The target is a CHAD domain-containing protein from *Paludibacterium denitrificans*; the sequence may be one domain of it.

Target sequence: MPSQQAMQAMAYETLRHLQANVPGVLDDHDIEFVHQARVALRRLRSLQKIFPSLVPHHDRENVLSRIKELAATLGQVRDLDVFLTETLPPLEEALAMSTDFTPLKAALARARQHSQNKVVTALTSPDYGRLLIQLLAGLHAPQSATEKPNGKLRDVARPGTEPAPETYQKFNKTLAITGSGGAT

Starting binder, 64 residues: SRRRLRRRIRIIPRSIARTPKIARYIIELGDDDDDEAIRILRKMLEELRKELRRALRDDDDDDD

Every structure and every binding effect described here is a computed prediction; nothing has been measured.

## Round 1: Lys21→Arg + Ile22→Val

Both mutations sit in the binder's helix 1. Lys21 forms a salt bridge with the target's Asp79, while Ile22 packs against the target's Asp79, Leu80 and Phe83. Can each be swapped for a close relative without loss?

The pair is predicted to boost binding, so both mutations are carried forward. Arg21 keeps the salt bridge, and Val22 still rests on Leu80 and Phe83, though no longer on Asp79. Binder Thr19 now also packs on Phe83. Probably the swaps work because charge and greasiness are both preserved, but the round doesn't show which one helps.

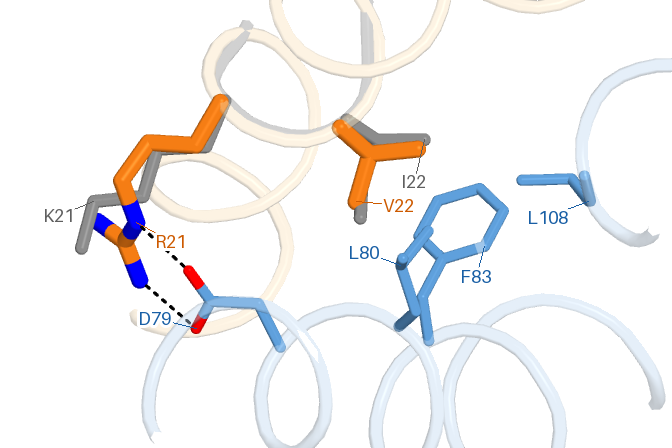
Binder Ile22→Val and Lys21→Arg, old side chains in gray and new ones in orange, near the target's Asp79, Leu80, Phe83 and Leu108 in blue. Here and below, any dashes link polar atoms that lie close in one sampled model; the discussion ignores those that don't recur across predictions.

## Round 2: Ala17→Gly + Arg24→Gly

Neither Ala17 nor Arg24, both in helix 1, has a steady contact with the target. If a residue touches nothing, is it free to change?

Here the answer is no: the double mutant is predicted to bind far worse, and the current lead stays. The model no longer settles on a reliable placement for the binder, so there are no new contacts to read. A likely reason is that glycine, with no side chain, makes a helix more flexible, and this helix receives two at once.

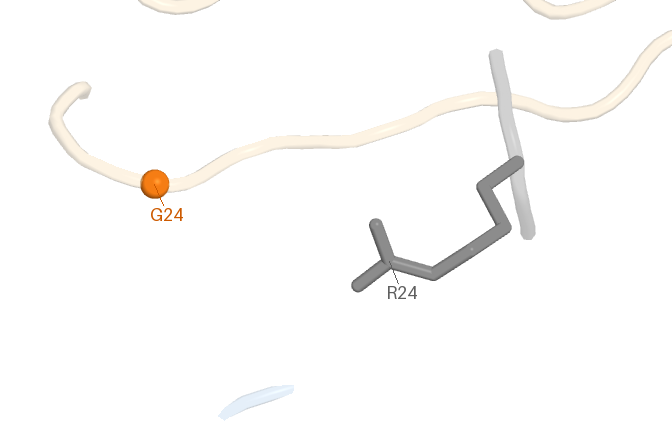
Binder Arg24→Gly, with the variant laid onto the earlier design's pose; no target residue is close enough to be drawn.

## Round 3: Leu29→Val + Gly30→Asp + Met44→His

Leu29, in helix 1, packs on the target's Arg110, Ala111 and His114. Gly30, in the loop, touches nothing steadily. Met44, in helix 2, nestles among the target's Phe83, Leu88, Leu91 and Phe101. What happens when all three change?

The trio is predicted to be strongly deleterious and is dropped. Val29 keeps all of Leu29's contacts, and Asp30 only grazes Arg110. His44 loses its target contacts entirely, and nearby Ile40 and Lys43 lose some of theirs. Histidine is more polar than methionine, so it may suit this greasy patch poorly, although the three mutations can't be separated.

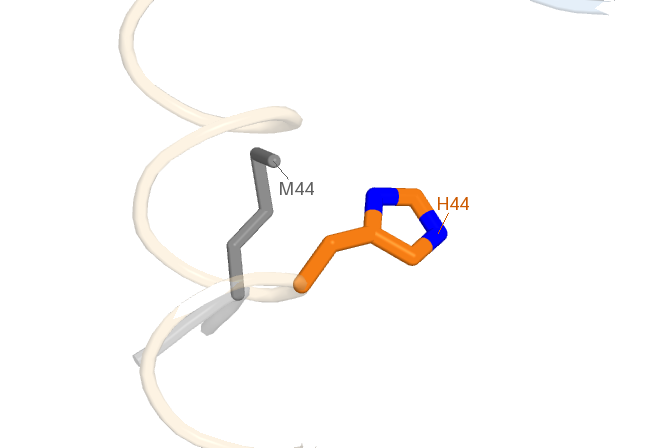
Binder Met44→His, with the old binder laid onto the new pose; no target residue is close enough to be drawn.

## Round 4: Leu29→Val + Asp34→Ser + Met44→His

Two of those mutations return, now alongside a change at Asp34, the helix 2 residue that forms a salt bridge with the target's Arg110. Leu29 and Met44 start from the same contacts as before. Does the new company matter?

This version is predicted to be roughly neutral, and the current lead stays. The binder settles into a different pose, in which Val29 and His44 have no steady target contact and Ser34 packs on His114. The listed contacts don't explain why so much can be lost at so little predicted cost. Losing Met44's packing, then, need not be ruinous if the binder can shift.

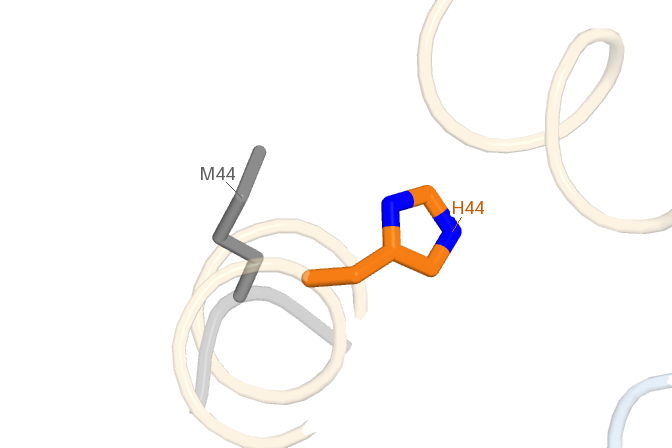
Binder Met44→His, with the old binder laid onto the new pose; no target residue is close enough to be drawn.

## Round 5: Tyr25→Ile + Ala37→Leu + Glu47→Asp

Tyr25, in helix 1, packs on the target's Gln76, Asp79 and Leu80 and hydrogen-bonds to Asp79. In helix 2, Ala37 packs on Leu104, and Glu47 lies against Leu91 and Leu95. Would more grease and a shorter acid serve as well?

The triple mutant ranks far worse in the predictions, and none of it is kept. With no trustworthy pose, the contacts can't identify a culprit. One possibility is that leucine is too bulky for the spot where small Ala37 meets the target.

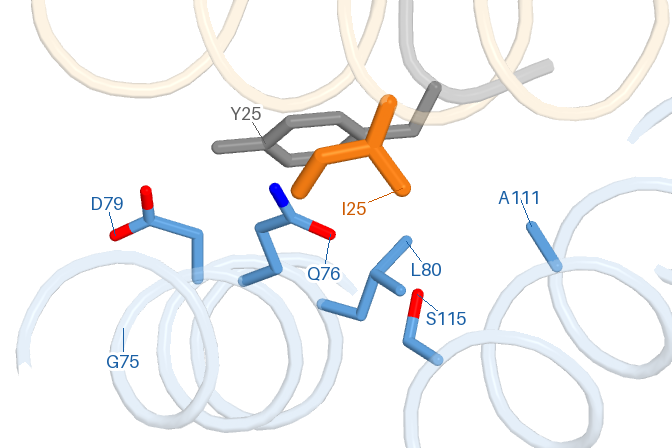
Binder Tyr25→Ile, with the target's Gly75, Gln76, Asp79, Leu80, Ala111 and Ser115.

## Round 6: Arg21→Tyr + Leu29→Tyr + Ala37→Met

Arg21 holds its salt bridge to the target's Asp79, Leu29 packs on Arg110, Ala111 and His114, and Ala37 packs on Leu104. Can three larger or more aromatic contacts make up for what they replace?

They are predicted to diminish binding greatly, so the lead is unchanged. This happens despite real gains: Tyr29 hydrogen-bonds to the target's Gln76 and Lys118, and Met37 reaches Pro103, Leu104 and Ala107. Meanwhile Tyr21 barely meets Asp79, and elsewhere Ile26, Asp31 and Leu41 each lose a contact. The bulkier side chains may push the binder off its best fit.

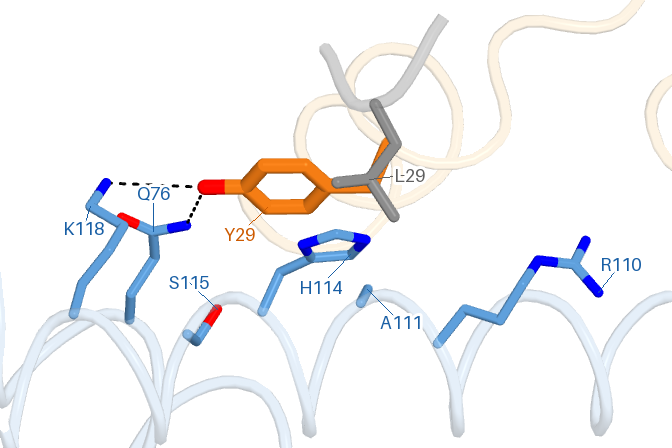
Binder Leu29→Tyr, with the target's Gln76, Arg110, Ala111, His114, Ser115 and Lys118.

## Round 7: Glu36→Pro + Arg53→Ala

Glu36 packs on the target's Pro103; Arg53 has no steady target contact. Both are in helix 2. Is a proline acceptable there?

The predictions place this pair far below the current lead, which stays. Pro36 only brushes Pro103, and Asp31 loses its salt bridge with the target's Arg110. Ser15 gains a hydrogen bond from its backbone to Thr87, but that doesn't rescue the design. Proline disrupts helices, which is the likeliest trouble, though Arg53→Ala came along too.

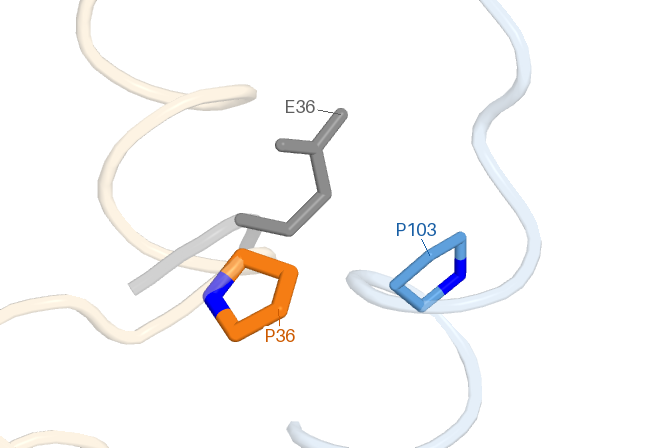
Binder Glu36→Pro, with the target's Pro103.

## Round 8: Pro13→Lys + Leu29→Val + Asp60→Ala

Pro13 in helix 1 and Asp60 in helix 2 have no steady target contact. Leu29 still packs on the target's Arg110, Ala111 and His114. Could changes mostly away from the interface matter?

The combination is predicted to be beneficial, and all three mutations join the current lead. Val29 keeps Ala111 and His114 but gives up Arg110, and binder Glu28 gains a hydrogen bond to Gln76. Lys13 and Ala60 still touch nothing. Replacing a proline may steady helix 1, but no single mutation can claim the gain.

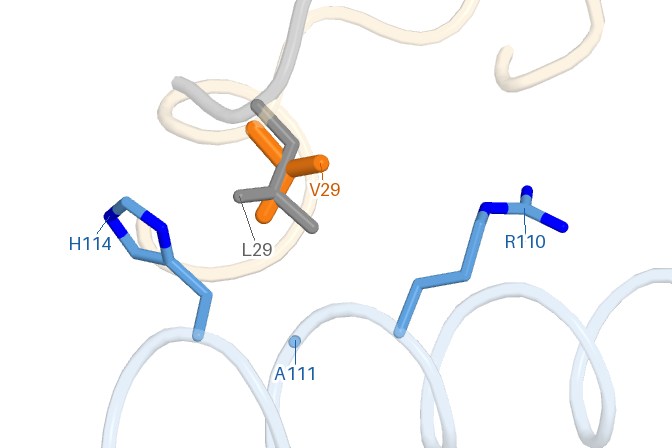
Binder Leu29→Val, with the target's Arg110, Ala111 and His114.

## Round 9: Ser15→Arg + Val29→Ala + Leu41→Met

Ser15, in helix 1, hydrogen-bonds to the target's Thr87. The new Val29 packs on Ala111 and His114, and Leu41 in helix 2 packs on Phe83 and Leu104. Is there room for variation at all three?

Apparently so: the set is predicted to be neutral, and the lead stands. Arg15 packs on Thr87 and hydrogen-bonds to the backbone of Glu86, while Ala29 and Met41 keep the contacts of the residues they replace. That continuity probably explains the small effect.

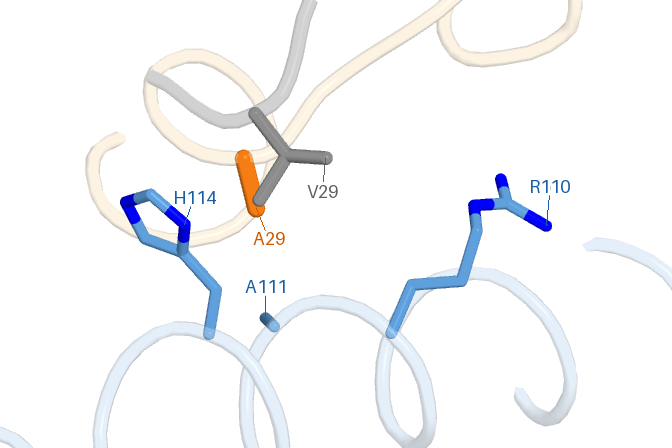
Binder Val29→Ala, with the target's Arg110, Ala111 and His114.

## Round 10: Arg18→Met + Ala37→Asn + Glu51→Asp

Arg18, in helix 1, packs on the target's Asp79, Val82 and Phe83 and forms a salt bridge with Asp79. In helix 2, Ala37 packs on Leu104 and Glu51 just grazes Leu91. What if the charge at position 18 goes?

Predicted binding hardly moves, and the lead is kept. Met18 retains the packing without the salt bridge. Asn37 still packs on Leu104 and adds a hydrogen bond to its backbone, while binder Arg14 picks up a salt bridge with Glu86. Such gains may offset the losses, which include Asp34's salt bridge with Arg110.

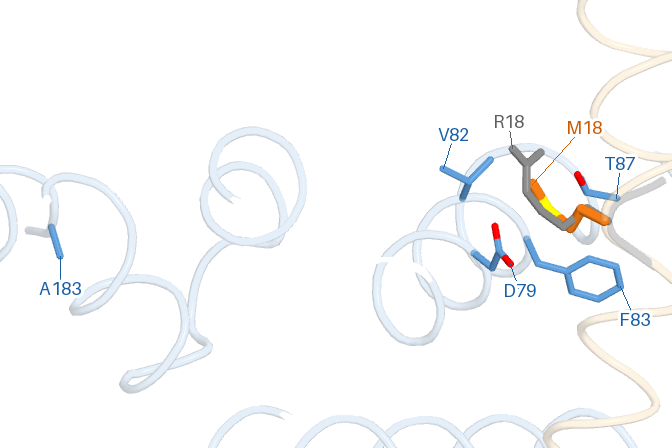
Binder Arg18→Met, with the target's Asp79, Val82, Phe83, Thr87 and Ala183.

## Round 11: Tyr25→Thr + Glu36→Gly

Tyr25 packs on the target's Gln76, Asp79 and Leu80 and hydrogen-bonds to Asp79; Glu36 packs on Pro103. How much do these contacts weigh when both shrink?

Little, by this prediction: the pair ranks about level with the lead, which remains. Thr25 touches only Gln76, and Gly36 scarcely reaches Pro103. The contacts alone would suggest a loss, so they don't explain the result.

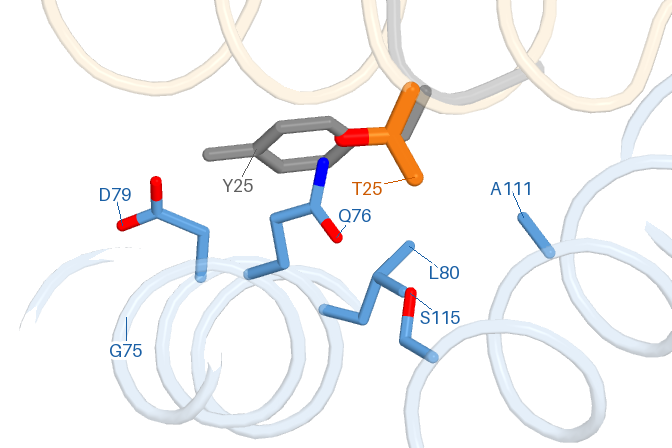
Binder Tyr25→Thr, with the target's Gly75, Gln76, Asp79, Leu80, Ala111 and Ser115.

## Round 12: Glu28→Val + Asp33→Met

Glu28, near the end of helix 1, hydrogen-bonds to the target's Gln76. Asp33, in the loop, only skims Arg110. Do these acids earn their place?

Replacing them is predicted to make no real difference, and the lead carries on. Val28 lightly touches His114, Met33 touches nothing steadily, and binder Glu47 gains packing on Leu95. The lost contacts were few, which may be why little changes.

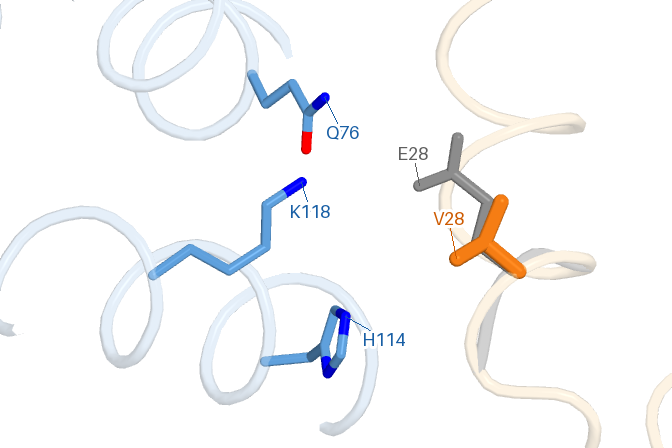
Binder Glu28→Val, with the target's Gln76, His114 and Lys118.

## Round 13: Thr19→Ser + Ile26→Arg + Glu36→Arg

Thr19 packs on the target's Phe83, Ile26 on Ala107 and Leu108, and Glu36 on Pro103. Can position 26, facing greasy residues, accept a charge?

The trio is predicted to bind far worse and is set aside. No dependable pose remains to show new contacts. Burying arginine's charge against Ala107 and Leu108 is a plausible cause, but the other two mutations may contribute.

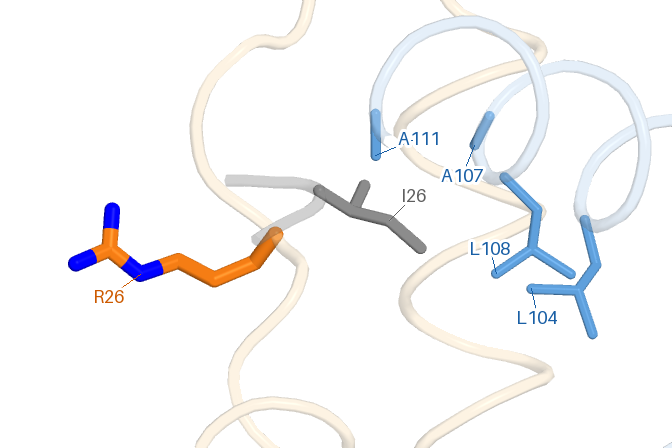
Binder Ile26→Arg, with the variant laid onto the earlier design's pose, near the target's Leu104, Ala107, Leu108 and Ala111.

## Round 14: Tyr25→Glu + Asp31→Ala + Asp34→Leu

Tyr25 has its packing and hydrogen bond at the target's Asp79. Asp31, in the loop, and Asp34, in helix 2, both form salt bridges with Arg110. What if the two acids vanish and a new one appears beside Asp79?

Surprisingly, the change is predicted to be neutral, and the lead holds. Glu25 sits near the like-charged Asp79 but packs on Gln76 and Leu80 and hydrogen-bonds to Ser115. Ala31 packs on Ala107, while Leu34 finds no steady partner. The new contacts may compensate in part for the lost salt bridges.

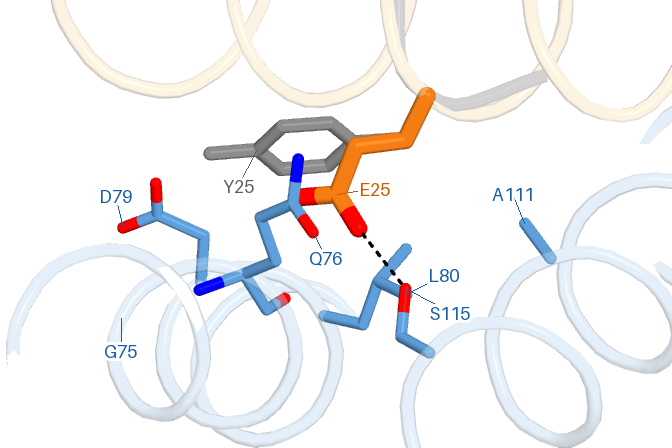
Binder Tyr25→Glu, with the target's Gly75, Gln76, Asp79, Leu80, Ala111 and Ser115.

## Round 15: Arg21→Glu + Ile26→Val

Arg21 forms its salt bridge with the target's Asp79, and Ile26 packs on Ala107 and Leu108. Does reversing a charge hurt more than trimming a greasy side chain?

Together they are predicted to leave binding about the same, so the lead is not replaced. Glu21 makes no steady contact, Val26 keeps Ala107 but not Leu108, and binder Glu47 gains packing on Leu95. Valine is still greasy, which probably helps position 26 cope.

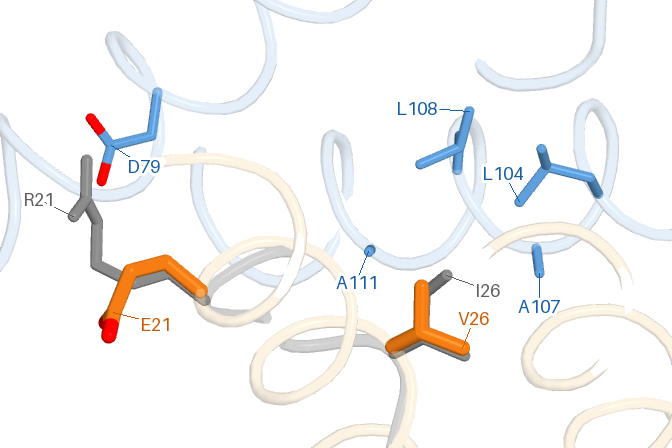
Binder Ile26→Val and Arg21→Glu, with the target's Asp79, Leu104, Ala107, Leu108 and Ala111.

## The design that remains

The overall best is the lead from Round 8, carrying Pro13→Lys, Lys21→Arg, Ile22→Val, Leu29→Val and Asp60→Ala. It is predicted to bind far better than the starting design.

Final binder: SRRRLRRRIRIIKRSIARTPRVARYIIEVGDDDDDEAIRILRKMLEELRKELRRALRDDADDDD

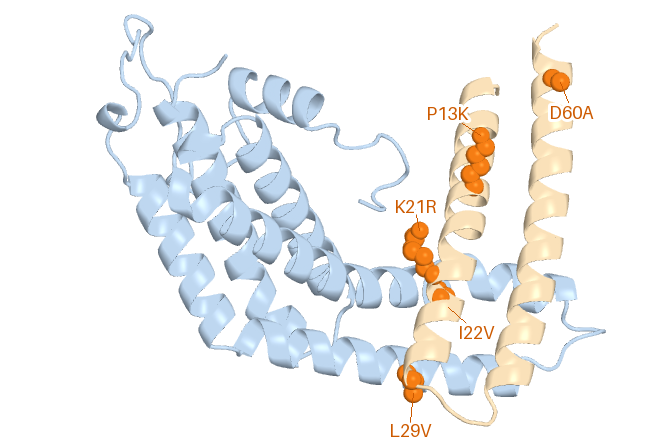
The whole final complex, with the target in pale blue, the binder in pale orange and the side chains that differ from the start as orange spheres.

## What this target wants from a binder

The predictions favor two helices that present a greasy face. In helix 1, Val22 meets Leu80 and Phe83, Ile26 meets Ala107 and Leu108, and Val29 meets Ala111 and His114. Modest greasy side chains suit these positions; arginine at 26 and tyrosine at 29 appear only in sets that fare far worse. In helix 2, Ile40, Leu41, Met44 and Leu48 cover the target's greasy patch around Phe83, Leu91, Phe101 and Leu104. Methionine replaces Leu41 at no clear cost, histidine at 44 gives mixed results, and positions 40 and 48 are never tested.

Position 37 seems to want something small: alanine or asparagine is tolerated, while leucine and methionine both occur in far weaker sets.

Charges complement the target, with Arg18 and Arg21 facing Asp79, and Asp31 and Asp34 facing Arg110. They are sensible to keep, yet several can go without a clear predicted loss. Tyr25 is similarly replaceable by threonine or glutamate.

Finally, avoid proline within helix 2 and paired glycines in helix 1. Residues that never touch the target can still matter, perhaps by holding the helices in shape.